The target is Protein yippee-like, from Bovidae.

Target sequence: VFRASAIKMGRIFLDHIGGTRLFSCANCDTILTNRSELISTRFTGATGRAFLFNKVVNLQYSEVQDRVMLTGRHMVRDVSCKNCNSKLGWIYEFATEDSQRYKEGRVILERALVRESEGFEEHVPSDNS

The site spans helices, strands and loops. It centres on target stretches R35 to T44 and D98 to R106, with N54, L70, T71 and Y92 also contributing. It offers aromatic surfaces (F43, Y102) among basic side chains (R42, R101, K103).

The binder is a nanobody, which starts as: QVKLEESGGGLVQAGGSLRLSCAASERTFSDYLMAWFRQAPGAEREFVAVIGWDGRFTYYADSVKGRFTISRDNAKVTVYLQMNNLKREDTAVYFCAVLREGGPTSKRDAVDYWGQGTQVTVSS

Backbone model:
């Protein structure tokens, strides 16, 4: 688990997470997580494909929402970018089924709502190849 | 479709060790969230362990934590379960599985593919 020093941007206090391949908010480019925290790319959210991460920083959390799904009862919170308030995905707070409990405390970021970049530092976000 | 073949089961004395293997039939194996389940006679299949796509993330059922280790080798298209300090309660058919992922809006269930299972019997 990485814990980077906080980075202050204007009046917003942001955490920094290291790594070689970063994910950031698609709207404002705030760094959220890195590829080493990625657990799976095969989740589904409202915008399509979604990524499950072990650790994500720089989020705001909604109140807990109780949801009953085919895989059992879950409690989740919506997550949004701390910097720009854009919705990004959700965090799993609780799952009743043992096969689902691995998700507790882990965060879904929807692929369409994040941007993947190379290296530790944010470059101009580009897949200009 | 993905075919999963478990091996490495057998009879072992309590306190002993076994290593299970699960070979997959597809190169896209590296995209998958892989898991082990087990089923004792007369019981429902229960979760044992899961491993993330690149092997870094692991998670274990409380009953096996500290004794079992899940790992994967994506080049060999194989997931493993190292079982140490085995107990009579660990006697079961062990199944390799590809977990189906979903979010709060998903209608899909937890397991996409199952293996045929391999018997582990722990004698006292």
């Amino acid at each position: 688990v990485f814990r980077a020093s906080a980075i202050k941007m204007g009046r917003i206090f942001l955490d920094h997470i290291g790594g070689t391949r970063l994910f950031s908010c698609a709207n404002c480019d705030t760094i959220l997580t890195n590829r080493s925290e990625l657990i799976s790319t095969r989740f589904t959210g409202a915008t399509g494909r979604a990524f499950l991460f072990n650790k994500v920083v720089n989020l705001q959390y909604s109140e807990v929402q109780d949801r009953v799904m085919l895989t059992g009862r879950h409690m989740v919170r919506d997550v949004s970018c701390k910097n720009c308030n854009s919705k990004l995905g959700w965090i799993y707070e609780f799952a009743t089924e043992d096969s689902q409990r691995y998700k507790e405390g882990r965060v879904i970021l929807e692929r369409a709502l994040v941007r993947e970049s190379e290296g530790f530092e944010e470059h101009v976000p580009s897949d200009n190849s | 479709q993905v075919k999963l073949e478990e091996s490495g089961g057998g009879l072992v004395q309590a306190g002993g060790s076994l290593r299970l293997s699960c070979a997959a039939s597809e190169r896209t194996f590296s995209d998958y969230l892989m898991a082990w389940f087990r089923q004792a006679p007369g019981a429902e299949r229960e979760f044992v362990a899961v491993i993330g796509w690149d092997g870094r993330f692991t998670y274990y059922a409380d009953s096996v934590k500290g004794r079992f280790t899940i790992s994967r080798d994506n080049a060999k298209v194989t997931v493993y379960l190292q079982m140490n300090n085995l107990k009579r309660e660990d006697t079961a058919v062990y199944f390799c599985a590809v977990l189906r992922e979903g979010g709060p809006t998903s209608k899909r269930d937890a397991v996409d593919y199952w293996g045929q299972g391999t018997q582990v019997t722990v004698s006292s």

Numbering is sequential along each chain and follows no antibody scheme. All structures and binding effects here are computed predictions, not measurements. Each variant is built on the incumbent, the best design so far, and compared with it. Substitutions are always in the binder.

## Variant 1

L33W + E101D + K107V alters CDR1 and CDR3. L33 rests on target Y102, E101 hydrogen-bonds to target S40 and lies against R42 and F43, and K107 grazes target L70. The variant scores far below the starting design. No reliable complex emerges; tryptophan may be too bulky at 33, but its effect is not isolated.

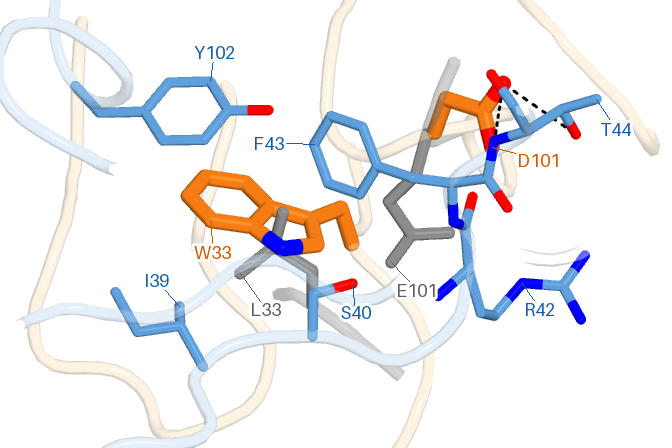
E101D and L33W near target S40, R42, F43 and Y102, with old side chains gray, new ones orange and target residues blue. Here and below, any dashes link polar atoms that lie close in one sampled model; the description keeps to bonds found in a majority of the models.

## Variant 2

Y32I + Y59H replaces two tyrosines, Y32 against target R42 and Y59 against target R101 and Y102. The pair is predicted to be severely damaging. The binder cannot be placed with confidence, possibly because both positions lose packing surface.

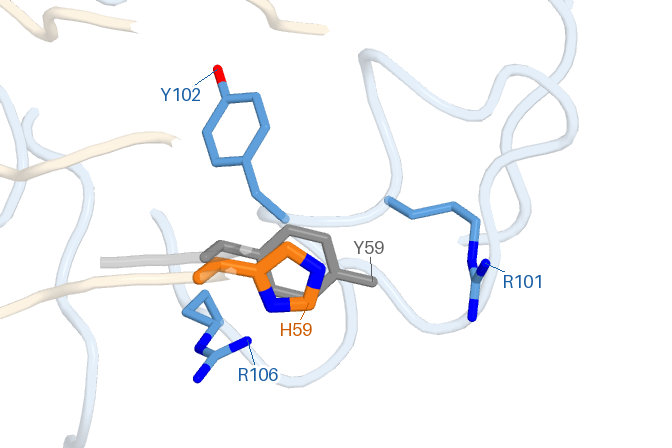
Y59H beside target R101, Y102 and R106.

## Variant 3

D31R + Y32Q changes CDR1, where D31 brushes target R42 and Y32 leans on it. This comes out ahead in the prediction and becomes the incumbent. Q32 keeps the R42 contact, R31 skims target T41, and binder L33 gains target S40. Flexible, polar glutamine may suit the arginine, though neither substitution is tested alone. Binder R100 also approaches R42 despite their like charges.

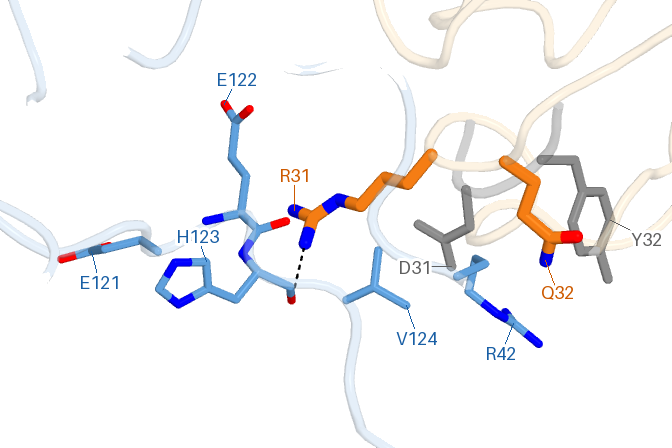
D31R and Y32Q with target R42, E121 and E122.

## Variant 4

In R31D + D54N + E101D, the outgoing R31 and D54 lightly touch target T41 and L38, while E101 meets target F43 and forms a salt bridge with K103. The result is inferior by the score. D31 pairs with target R42, and D101 contacts R42 and F43 without the K103 bridge, perhaps a poor exchange.

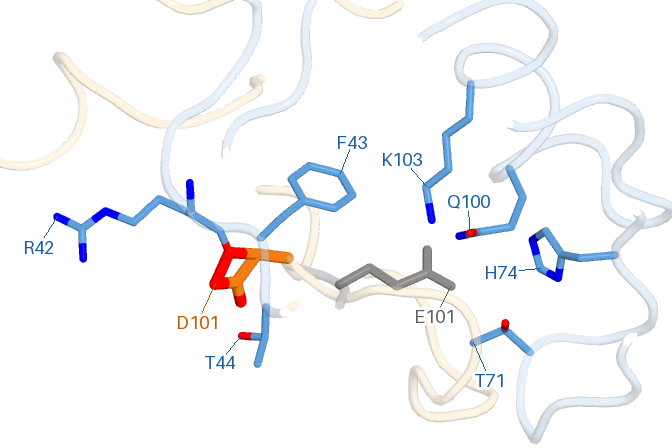
E101D among target R42, F43 and K103.

## Variant 5

R31D + D54N + K107R replaces the same light contacts with target T41 and L38, plus a lysine with no stable partner. It scores far below the incumbent. N54 hydrogen-bonds to the backbone of target S36, and R107 settles on target L70. These added contacts do not explain the drop.

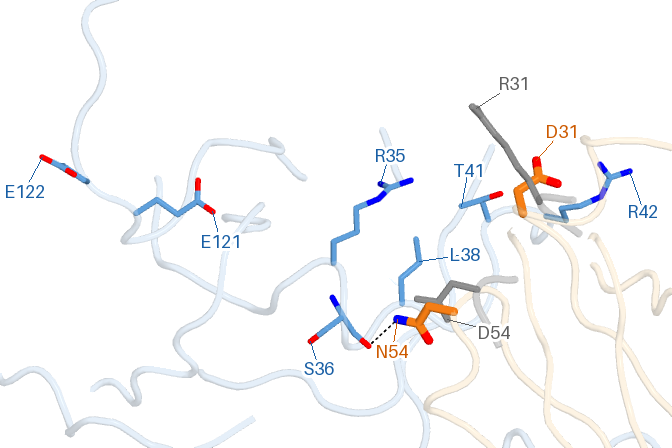
R31D and D54N near target S36, L38, T41 and R42.

## Variant 6

E101F + K107R + R108L reworks CDR3. E101 engages target F43 and K103, K107 has no regular contact, and R108 grazes target L70 and T71. The variant falls far behind in the prediction, with no dependable binding geometry. Phenylalanine cannot pair with K103's charge, a plausible contributor.

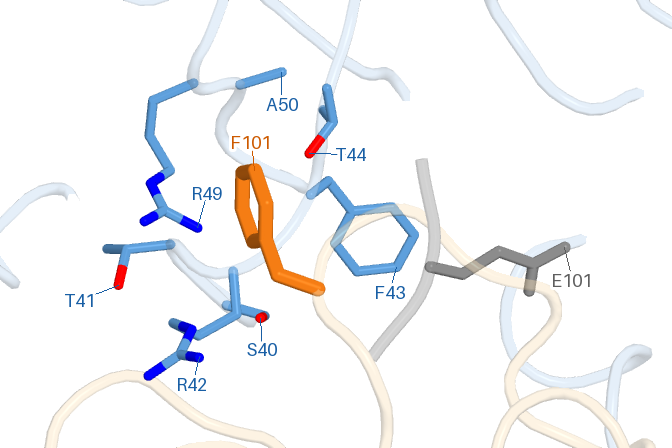
E101F, overlaid on the incumbent's pose, near target R42, F43 and T44.

## Variant 7

Y59F + E101D + A110G trims three side chains. Y59 lies on target R101 and Y102, E101 engages target F43 and K103, and A110 brushes target T71 and Q100. Superior by the score, this becomes the incumbent. F59 and D101 keep their predecessors' partners, suggesting that a ring and an acid suffice there. Binder F47 loses target D98 and binder L99 loses target Y102, so the contacts leave the gain unexplained.

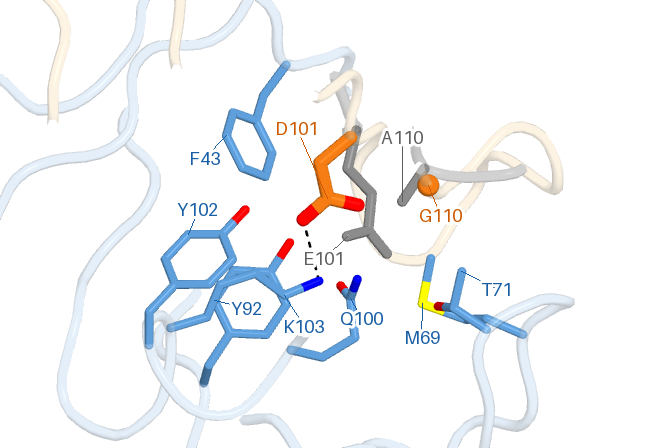
E101D and A110G with target F43, T71, Q100 and K103.

## Variant 8

V50D + D101Y + K107Y replaces a valine on target Y102, the acid paired with target K103, and a lysine skimming target L70. A much weaker binder is expected. Its placement is uncertain, perhaps because it puts a charge into a hydrophobic contact while removing a salt bridge.

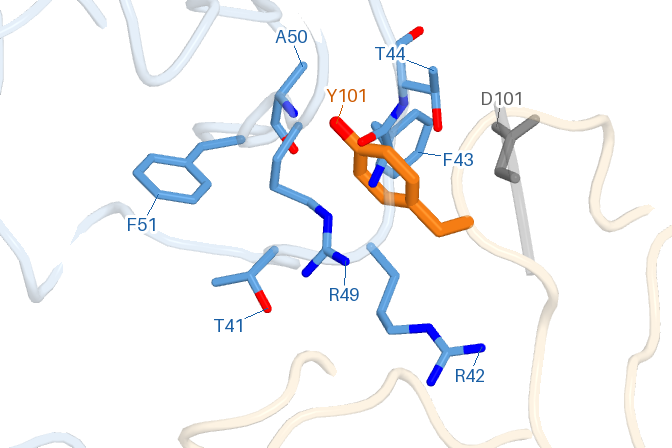
D101Y, overlaid on the incumbent's pose, near target R42, F43 and T44.

## Variant 9

R31H + F57W changes an arginine near the like-charged target R35 and a CDR2 ring nestled among target I39, N54, Y102 and R106. The variant is far inferior by the score. H31 only brushes target T41 and R42. W57 hydrogen-bonds to target N54 but loses R106, and binder R56 leaves target S36. The larger ring may unsettle CDR2.

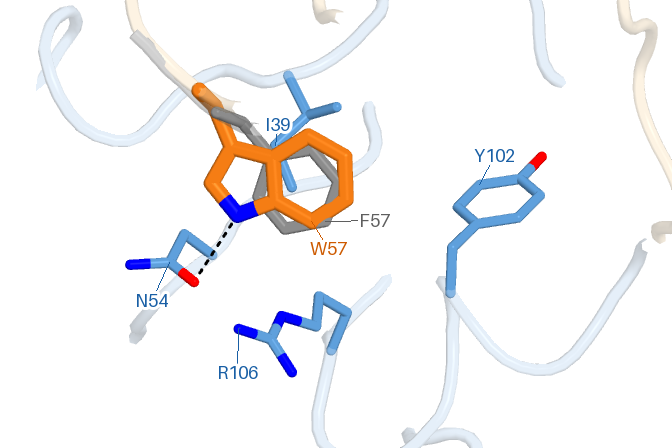
F57W among target I39, N54, Y102 and R106.

## Variant 10

R31D + R56G removes two arginines, one near target R35 and one resting on target S36. It comes out behind in the prediction. D31 grazes target T41 and R42, and G56 has no lasting contact. Losing the S36 packing may outweigh any relief of charge repulsion.

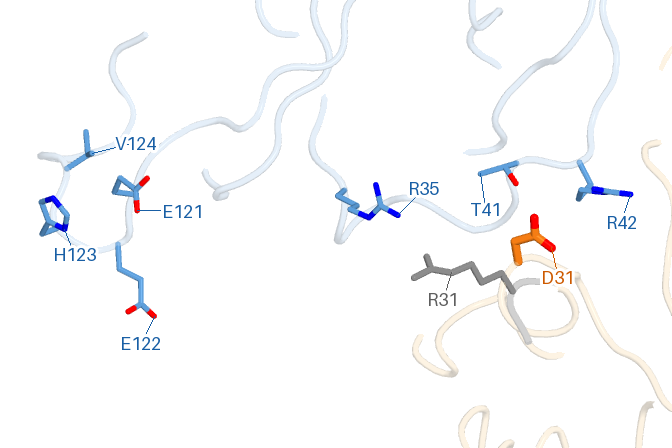
R31D near target R35, T41 and R42.

## Variant 11

R56E + F59Y + D101E reverses the charge resting on target S36 and restores the starting residues at 59, against target R101 and Y102, and at 101, against target F43 and K103. The combination is predicted to be damaging. Y59 keeps its partners, but E56 hardly reaches S36 and E101 lacks the K103 bridge. Either loss could matter.

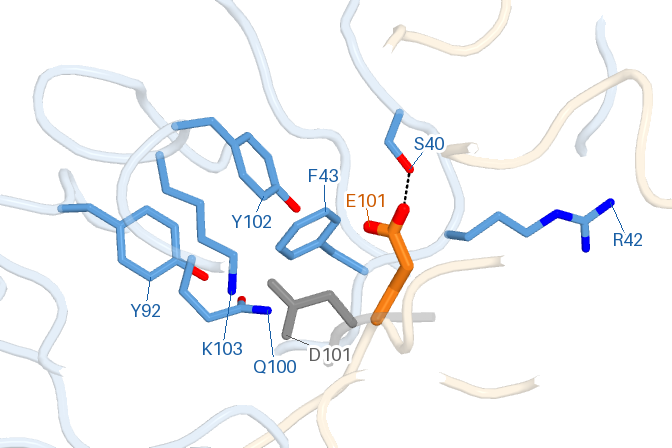
D101E with target R42, F43 and K103.

## Variant 12

R27K + D54Y + D109N affects the periphery: R27 has no stable partner, D54 skims target L38, and D109 brushes target T71 and Q100. It scores far below the incumbent and yields no trustworthy complex. Such faint contacts do not explain this, though the aspartates might support loop shape.

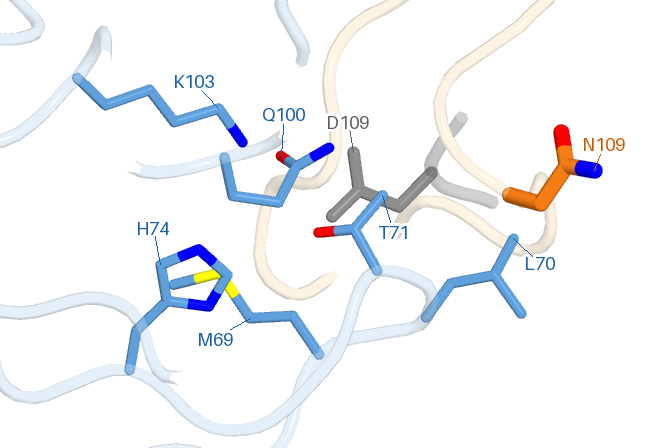
D109N near target L70, T71 and Q100.

## Variant 13

R31W + D101N + D109V removes three charges: R31 near target R35, D101 at target F43 and K103, and D109 just reaching target T71 and Q100. The set is predicted to be highly damaging, and no clear docking emerges. Asparagine resembles aspartate in shape but cannot form the salt bridge, which may contribute.

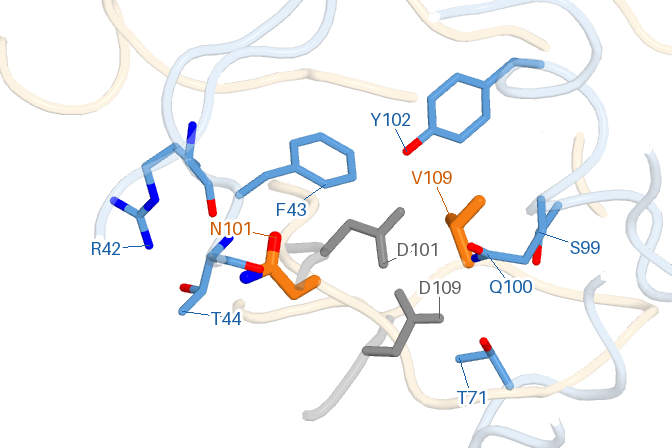
D101N and D109V, overlaid on the incumbent's pose, with target F43, T71 and Q100.

## Variant 14

In T105S + D109V + G110F, T105 has no regular contact, while D109 and G110 graze target T71, D109 also reaching Q100. The variant lands far behind in the prediction, without a reliable placement. Two hydrophobic side chains may fit poorly here or distort CDR3.

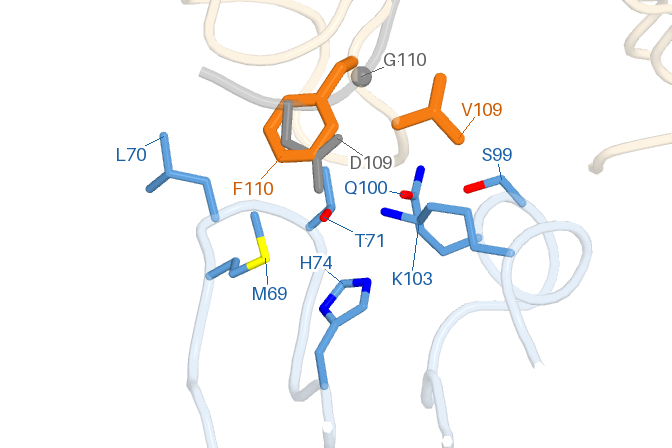
D109V and G110F, overlaid on the incumbent's pose, near target T71, Q100 and K103.

## Variant 15

R31D + F59Y + T105G changes the arginine near target R35, the ring on target R101 and Y102, and a threonine without a stable partner. It scores above the incumbent and replaces it. Y59 keeps the same partners, and neither D31 nor G105 makes lasting contact, but the pose shifts. Binder D101 gains a backbone hydrogen bond with target T44, binder L99 regains target Y102, and binder R108 meets target L70. Glycine may let CDR3 settle, though the substitutions cannot be separated.

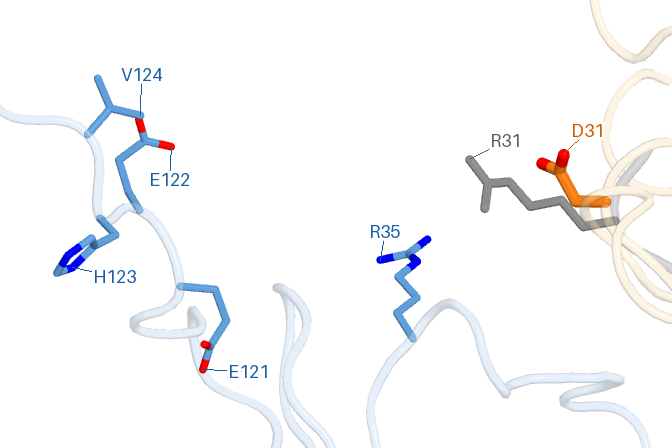
R31D with target R35, E121 and E122.

## Variant 16

L33Y + K107D replaces a leucine against target S40 and Y102 and a lysine brushing target L70 and T71. This is expected to be a far weaker binder, and its position is unresolved. As with tryptophan earlier, a large ring at 33 may crowd the interface.

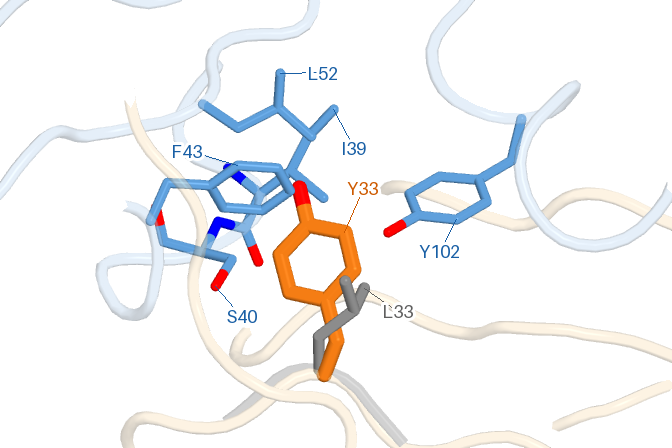
L33Y, overlaid on the incumbent's pose, near target S40, F43 and Y102.

## Variant 17

Y59L + D109S exchanges the ring on target R101 and Y102 and an acid grazing target Q100. By the score it is greatly inferior, with no convincing complex. Leucine may lack the broad, flat face that tyrosine and phenylalanine offer, although losing D109 could also be responsible.

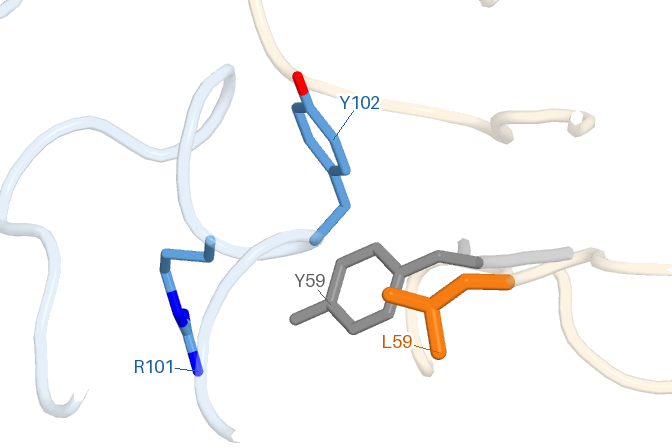
Y59L beside target R101 and Y102.

## Variant 18

In Q32Y + R56K + K107R, Q32 hydrogen-bonds to target R42, R56 rests on target S36, and K107 skims target L70 and T71. The variant scores below the incumbent. Y32 touches R42 without the hydrogen bond, K56 scarcely reaches S36, and binder R108 loses L70. These losses may outweigh a new hydrogen bond from binder D101 to T71.

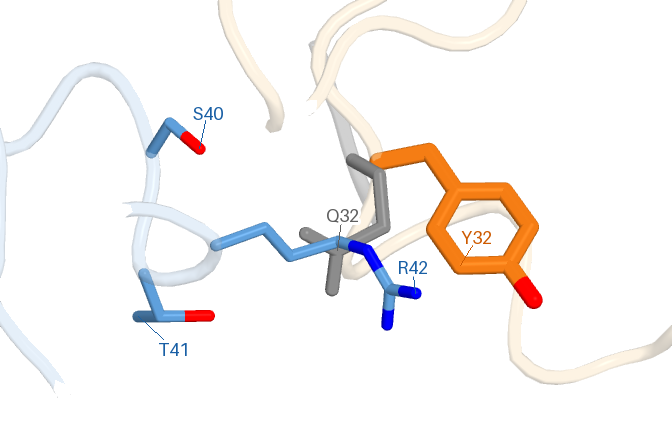
Q32Y near target S40, T41 and R42.

## The final design

Variant 15 is the best overall and scores far above the start, with a confidently predicted interface. Its net substitutions are Y32Q + E101D + T105G + A110G.

Final sequence: QVKLEESGGGLVQAGGSLRLSCAASERTFSDQLMAWFRQAPGAEREFVAVIGWDGRFTYYADSVKGRFTISRDNAKVTVYLQMNNLKREDTAVYFCAVLRDGGPGSKRDGVDYWGQGTQVTVSS

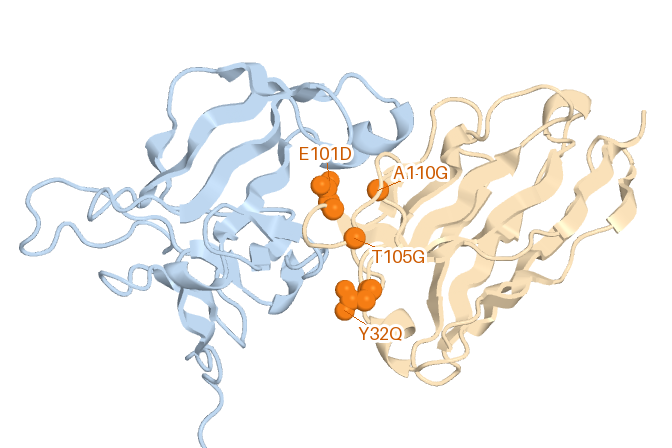
The final complex, with the target pale blue, the binder pale orange and side chains that differ from the start as orange spheres.

## What this target wants

The predictions favor a hydrophobic cluster around target Y102, made of binder L33, V50, F57, Y59 and L99. Tyrosine or phenylalanine serves at 59. Nearby, binder R56 rests on target S36. Binder W53 grips target R35, L38 and I39, and framework F37 and F47 cover target S99, though these three are never varied.

On the polar side, they favor an acid at binder 101, which in the final design pairs with target K103 and lies against F43. The backbone of binder residues 101 to 103 hydrogen-bonds to target T44, and glycines at 105 and 110 may help the loop fit. Target R42 makes a hydrogen bond with binder Q32 and a salt bridge with binder D112.

Since every variant combines substitutions, the cautions are inferences. In the binder, the predictions disfavor large aromatics at 33, tryptophan at 57, an acid at 50, histidine or leucine at 59, neutral residues at 101, and replacing R56. Every variant that changes D54, K107 or D109 also scores lower, so a residue with little target contact is not necessarily free to change.